Mutations at the interface of a nanobody with an HxlR family regulator

The target was an HxlR family transcriptional regulator from Methanobrevibacter: MNTYSKCPIDLVVRLFKKKWVIEILRDLFFGKSRFSEFKQGKPNLSNKVLSNCLKAMEKDGLIKRISDRYERDVEYILTKKGQALNKIVYELAMFSIDEDLGDTKFNEETKGKMKRSFKDKLLFK

The starting binder was a nanobody (VHH): DVQLQASGGGSVQAGGSLRLSCVASQNIETIELMGWYRQVPGSQRERVALISRVRIYYAGSVEGRFTISRDNAKNSIYLQMNNLKPEDSAVYYCRANEGREYWGQGTQVTVSS

The site comprised target strands bearing Lys64, Ile66, Glu75 and Ile77, with neighbouring loops and helices. Numbering is sequential along each chain, not by an antibody scheme, and all mutations were in the binder. The structures and binding effects described here are computed estimates that experiments would have to confirm.

With valine 54 to alanine in CDR2, the predicted hold of the starting binder on the target loosened. Val54 had rested against target Leu78, Thr79, Lys80 and Gln83. The variant could not be placed reliably, but alanine was probably too small to cover this patch.

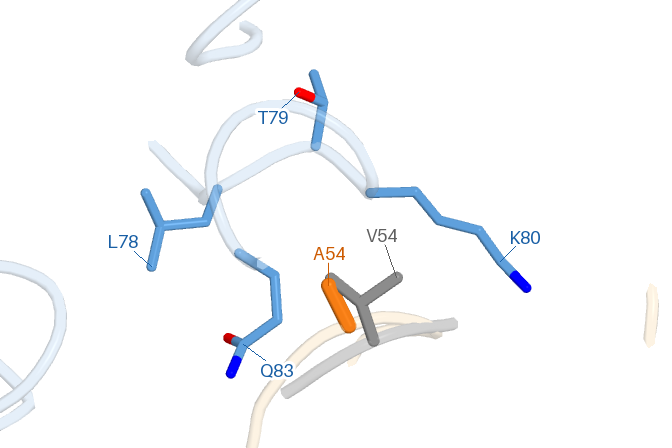
Valine 54 to alanine, with the old side chain gray, the new one orange, and target Leu78, Thr79, Lys80 and Gln83 blue. Throughout, dashed lines are the polar contacts of just the one model drawn; the text goes by what most predictions agree on, which may be fewer bonds.

Relative to the start, leucine 33 to lysine with tyrosine 57 to tryptophan greatly weakened the predicted association. Leu33 in CDR1 had covered target Ile66, Glu75 and Ile77, while Tyr57 in CDR2 had lain against target Gly31, Ser33 and Ile77. No dependable pose emerged, and either charge on a hydrophobic patch or the larger ring could have been responsible.

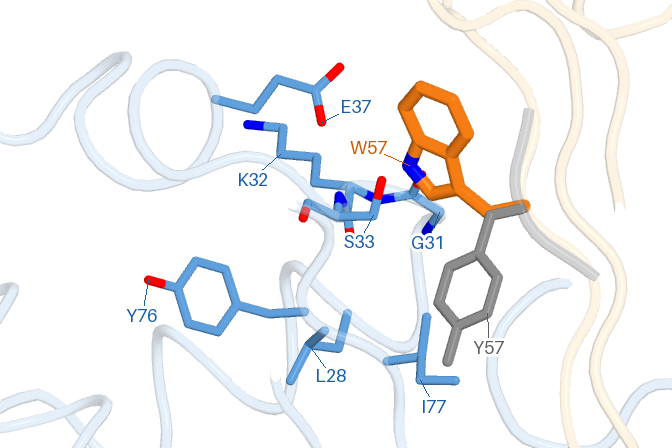
Tyrosine 57 to tryptophan, laid onto the earlier pose, near target Gly31, Ser33 and Ile77.

When tyrosine 57 to phenylalanine was introduced, predicted binding declined. Tyr57 had formed a hydrogen bond with the backbone of target Leu78. The new pose was uncertain, but phenylalanine lacks only the hydroxyl, suggesting that this bond mattered.

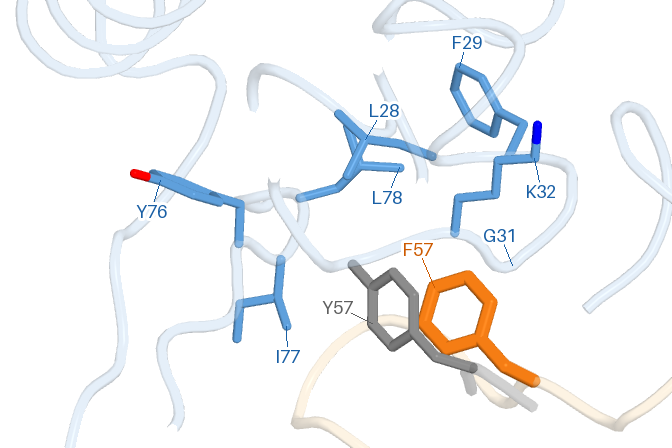
Tyrosine 57 to phenylalanine near target Gly31, Ile77 and Leu78.

With leucine 33 to glutamine, the modelled hold loosened sharply, leaving no well-defined pose. Glutamine is close to leucine in size, so its polar amide was probably a poor partner for target Ile66 and Ile77, whose side chains offer no hydrogen bonds.

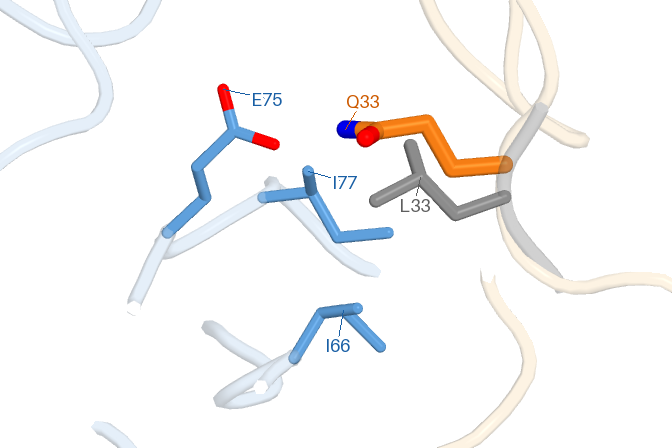
Leucine 33 to glutamine near target Ile66, Glu75 and Ile77.

Relative to the start, tyrosine 57 to arginine greatly weakened the computed association. Its contacts could not be assigned, but a flexible, charged chain presumably could not reproduce the fit of the ring against target Gly31 and Ile77.

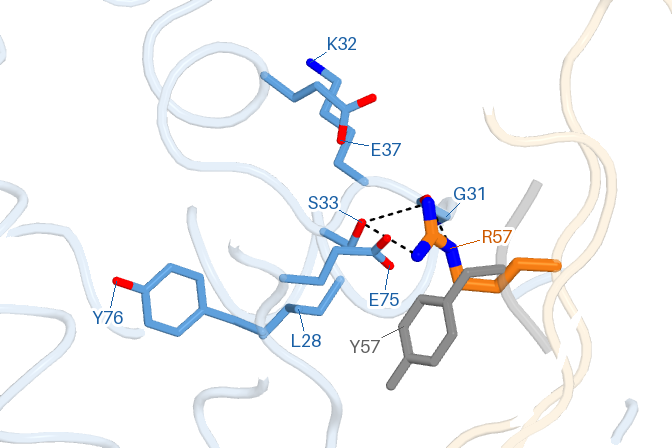
Tyrosine 57 to arginine near target Gly31, Lys32 and Ser33.

When serine 52 to glycine was introduced into CDR2, predicted binding held about steady, and the mutation was not kept. Ser52 had only grazed target Ile77, and glycine made no stable contact. The hydrogen bond from binder Arg55 to target Gln83 also disappeared, apparently at little cost.

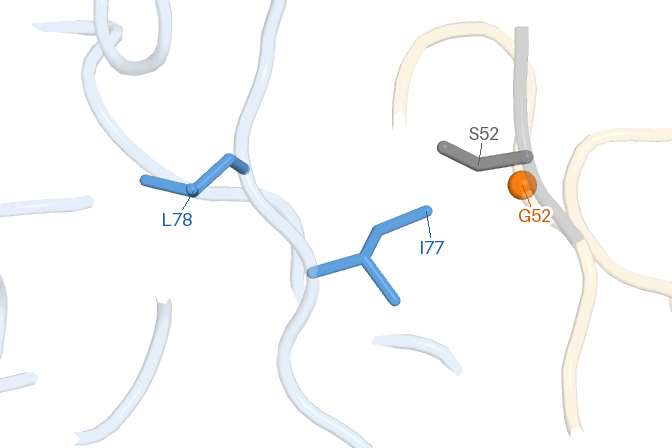
Serine 52 to glycine near target Ile77 and Leu78.

With glutamate 32 to aspartate in CDR1, the predicted hold was essentially unchanged, and glutamate was retained. The shorter acid lost its packing against target Lys64 but preserved their salt bridge, suggesting that charge mattered more than length.

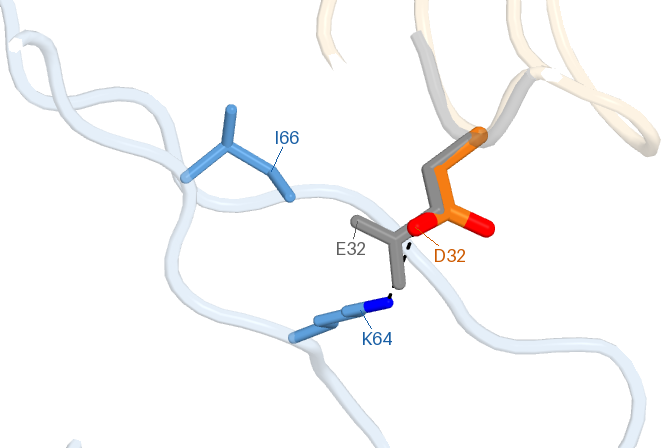
Glutamate 32 to aspartate near target Lys64 and Ile66.

Relative to the start, tyrosine 57 to leucine with tyrosine 58 to histidine weakened the modelled association and left the pose unresolved. Binder Tyr58 had only brushed target Gly31, so losing the ring and hydroxyl of Tyr57 was the likelier cause, although the two mutations were not separated.

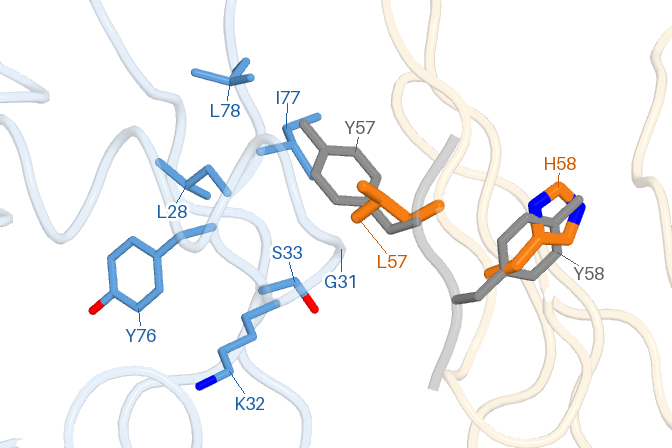
Tyrosine 57 to leucine and tyrosine 58 to histidine near target Gly31, Ile77 and Leu78.

When leucine 50 to serine and arginine 55 to alanine were introduced into CDR2, predicted binding improved greatly, and this variant became the best design so far. Leu50 had pressed against target Glu75, whereas Ser50 formed a hydrogen bond with it. Ala55 only skimmed the target, giving up the hydrogen bonds of arginine to target Gln83 and the backbone of Phe29 and Lys121. In the binder framework, Tyr37 moved its hydrogen bond from target Glu75 to Asp73, and Arg47 gained packing against target Arg34 and Glu75. A hydroxyl plausibly suited the acidic Glu75 better, and removing arginine may have eased repulsion near target Lys121, but neither mutation could be credited alone.

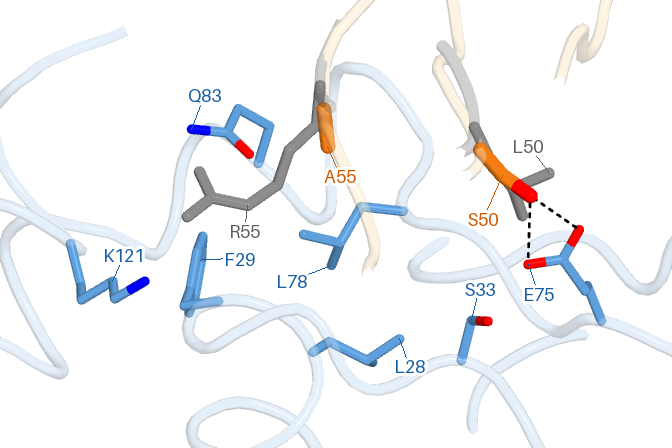
Leucine 50 to serine and arginine 55 to alanine near target Phe29, Glu75, Gln83 and Lys121.

With serine 52 to arginine and tyrosine 58 to asparagine added to this design, the predicted hold loosened sharply, and no reliable pose was found. Ser52 had sat at the edge of target Ile77, where arginine may not have fitted. Replacing Tyr58 may also have disturbed the hydrogen bond that now joined its backbone to that of target Gly31.

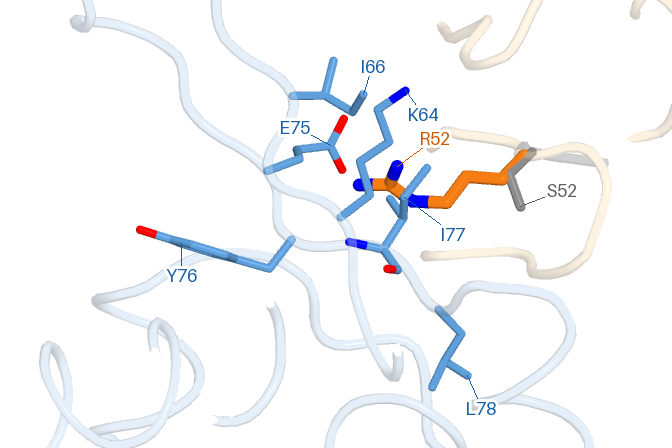
Serine 52 to arginine, laid onto the earlier pose, near target Lys64, Ile66 and Ile77.

Relative to the best design so far, glutamate 32 to glutamine greatly weakened the computed association. Gln32 still lay against target Lys64 and Ile66, but a neutral hydrogen bond replaced the salt bridge to Lys64. The binder shifted, and its Tyr37 lost contact with target Asp73. Given the earlier tolerance of aspartate, the negative charge appeared to anchor the pose.

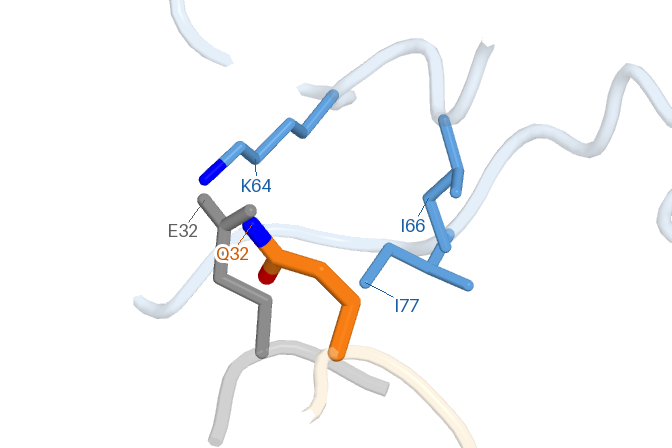
Glutamate 32 to glutamine near target Lys64, Ile66 and Ile77.

When leucine 33 to phenylalanine and valine 54 to isoleucine were introduced, predicted binding declined steeply. Leu33 had fitted against target Ile66 and Ile77, and Val54 against target Leu78 and Gln83. Both replacements were hydrophobic but larger, so crowding at either site was plausible, though there was no trustworthy pose to show it.

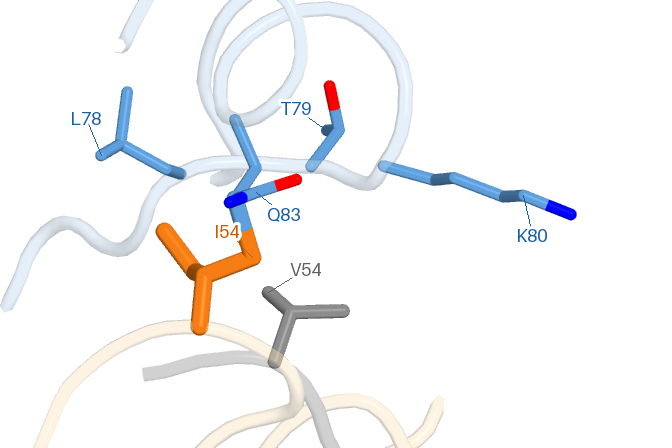
Valine 54 to isoleucine near target Leu78, Lys80 and Gln83.

With arginine 95 to lysine in CDR3, the modelled hold loosened sharply. Arg95 had formed a salt bridge with target Asp73, whereas the shorter lysine scarcely reached Asp73 or Asp68. Binder Glu101 also came close to the like charge of target Asp68, so lost attraction and added repulsion may both have contributed.

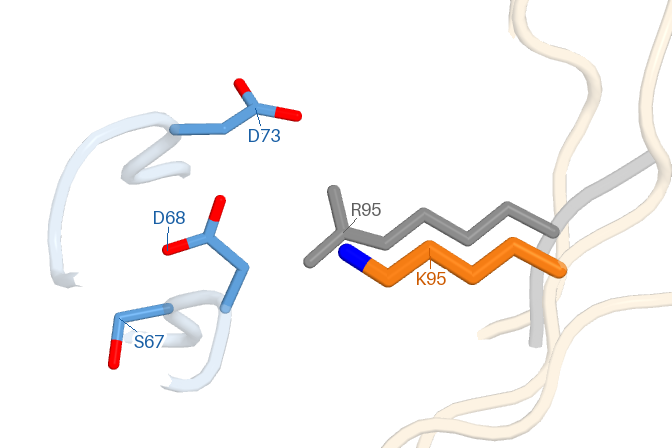
Arginine 95 to lysine near target Ser67, Asp68 and Asp73.

Relative to the best design so far, alanine 59 to glycine in CDR2 weakened the predicted association. A marginal contact with target Glu37 vanished, and binder Tyr37 left target Asp73 for Glu75. The flexibility of glycine may have unsettled neighbouring parts of the interface.

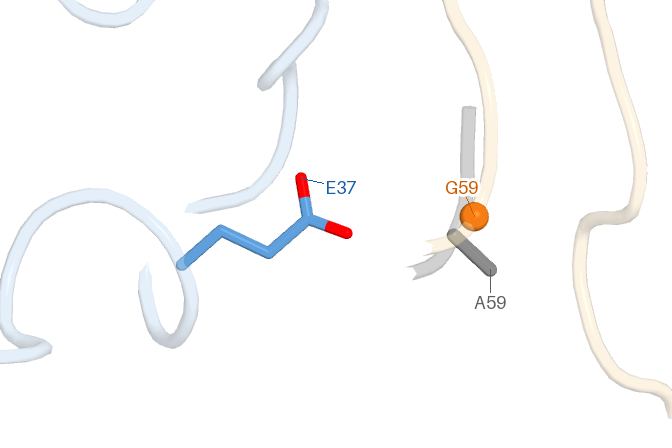
Alanine 59 to glycine near target Glu37.

When isoleucine 56 to serine was introduced into CDR2, predicted binding improved, and the mutation was carried forward. Both residues made only glancing contact with target Gly31, and binder Arg47 and Glu101 lost some packing elsewhere. The contacts did not explain the gain.

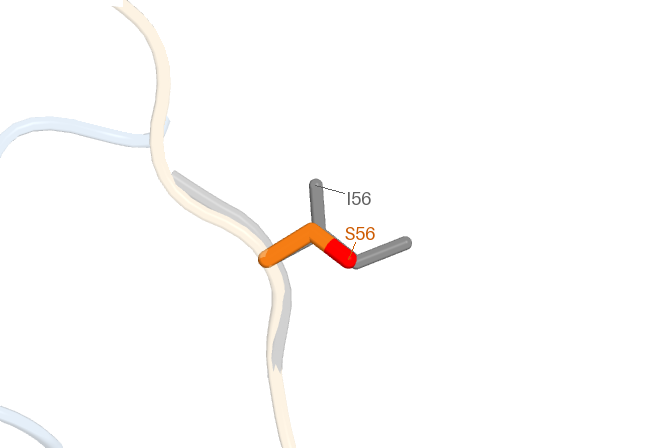
Isoleucine 56 to serine, with no target residue close enough to be drawn.

With serine 56 back to isoleucine and tyrosine 57 to glutamate, the computed hold loosened sharply, and the binder had no settled placement. The reversion undid a favorable mutation, while glutamate probably added a penalty by putting charge where the ring had covered target Gly31 and Ile77.

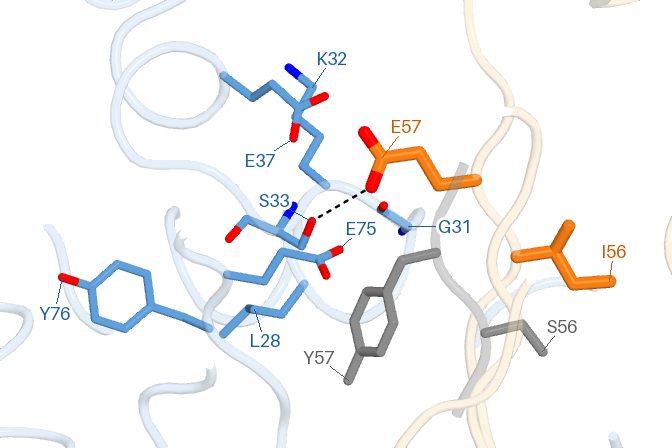
Serine 56 to isoleucine and tyrosine 57 to glutamate near target Gly31, Ser33 and Glu37.

Relative to the best design so far, serine 50 to alanine weakened the predicted association. Alanine made only slight contact with target Glu75 and could not supply the hydrogen bond. The value of serine therefore seemed to lie at least partly in its hydroxyl.

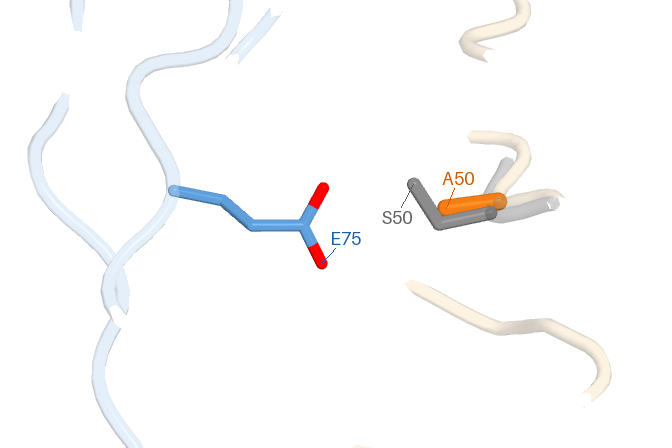
Serine 50 to alanine near target Glu75.

When tyrosine 57 to tryptophan was introduced alone, predicted binding declined steeply. Trp57 lay against target Gly31 and Lys32, abandoning Ser33, Ile77 and the backbone bond to Leu78. The pose shifted, and binder Tyr37 and Ser50 lost their hydrogen bonds to target Asp73 and Glu75, respectively. The larger ring apparently could not be accommodated without displacing the binder.

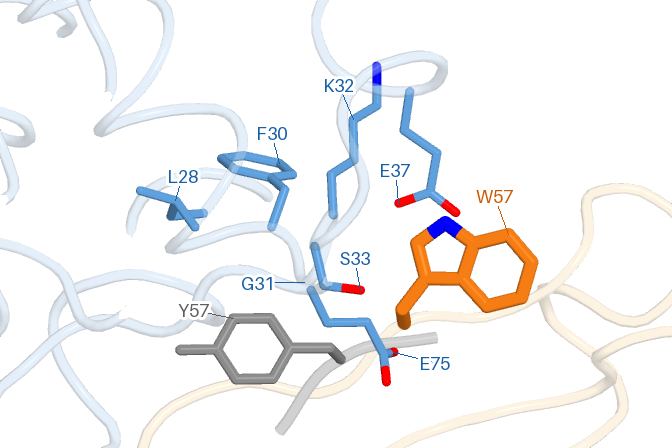
Tyrosine 57 to tryptophan near target Gly31, Lys32 and Ser33.

With arginine 95 to lysine, now in the design carrying Ser56, the predicted hold tightened, and the mutation was kept. Arginine had formed a salt bridge with target Asp73 alone, whereas lysine bridged both Asp68 and Asp73. Binder Asn97 traded a hydrogen bond to the backbone of target Ser67 for one to Asp68, and binder Glu101 gained one to the backbone of target Arg69. This wider network probably accounted for the gain. The same mutation had been strongly unfavorable with Ile56 in the binder, and the contacts did not reveal how that position altered its effect.

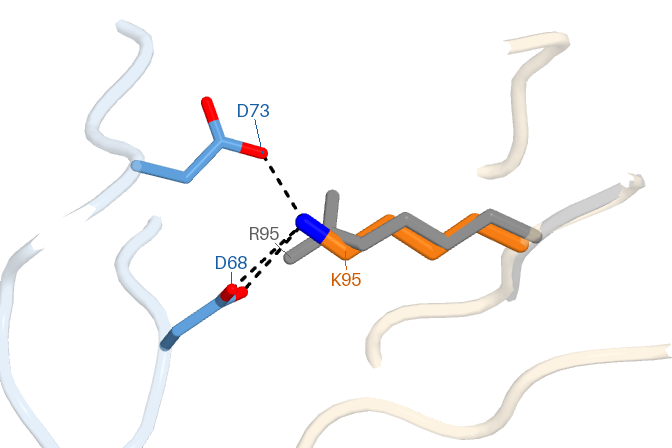
Arginine 95 to lysine near target Asp68 and Asp73.

The best design overall combined leucine 50 to serine, arginine 55 to alanine, isoleucine 56 to serine and arginine 95 to lysine. It was predicted to bind far better than the start, with a confidently modelled interface.

Its sequence was: DVQLQASGGGSVQAGGSLRLSCVASQNIETIELMGWYRQVPGSQRERVASISRVASYYAGSVEGRFTISRDNAKNSIYLQMNNLKPEDSAVYYCKANEGREYWGQGTQVTVSS

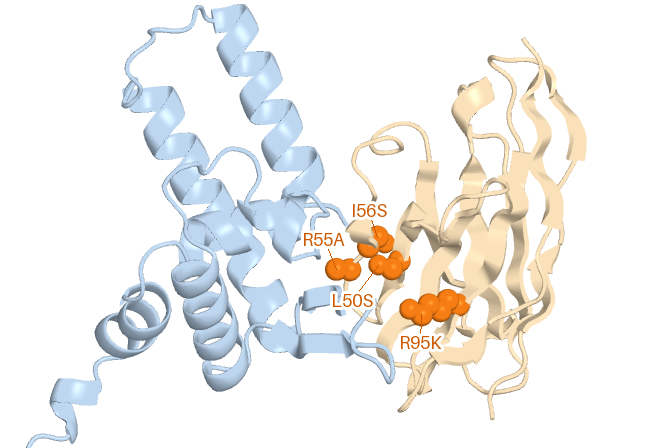
The final complex, with the target pale blue, the binder pale orange and the side chains that differ from the start as orange spheres.

Overall, the predictions favored a closely fitted hydrophobic centre on the binder: Leu33 against target Ile66 and Ile77, Val54 against target Leu78, and Tyr57 with its ring on target Gly31 and Ile77 and its hydroxyl at the Leu78 backbone. Around it they favored an acid at binder position 32 for target Lys64, a small hydroxyl residue at 50 for target Glu75, and a positive charge at 95 able to reach target Asp73, ideally with Asp68. Lysine was preferred there only alongside Ser56. Framework Tyr37 and Arg47 supplied further partners for target acids, and small residues sufficed at binder positions 55 and 56. The predictions disfavored every tested replacement of Tyr57, polar residues at 33, alanine at 50 or 54, added bulk at 33 and 54 together, glycine at 59, and loss of the negative charge at 32.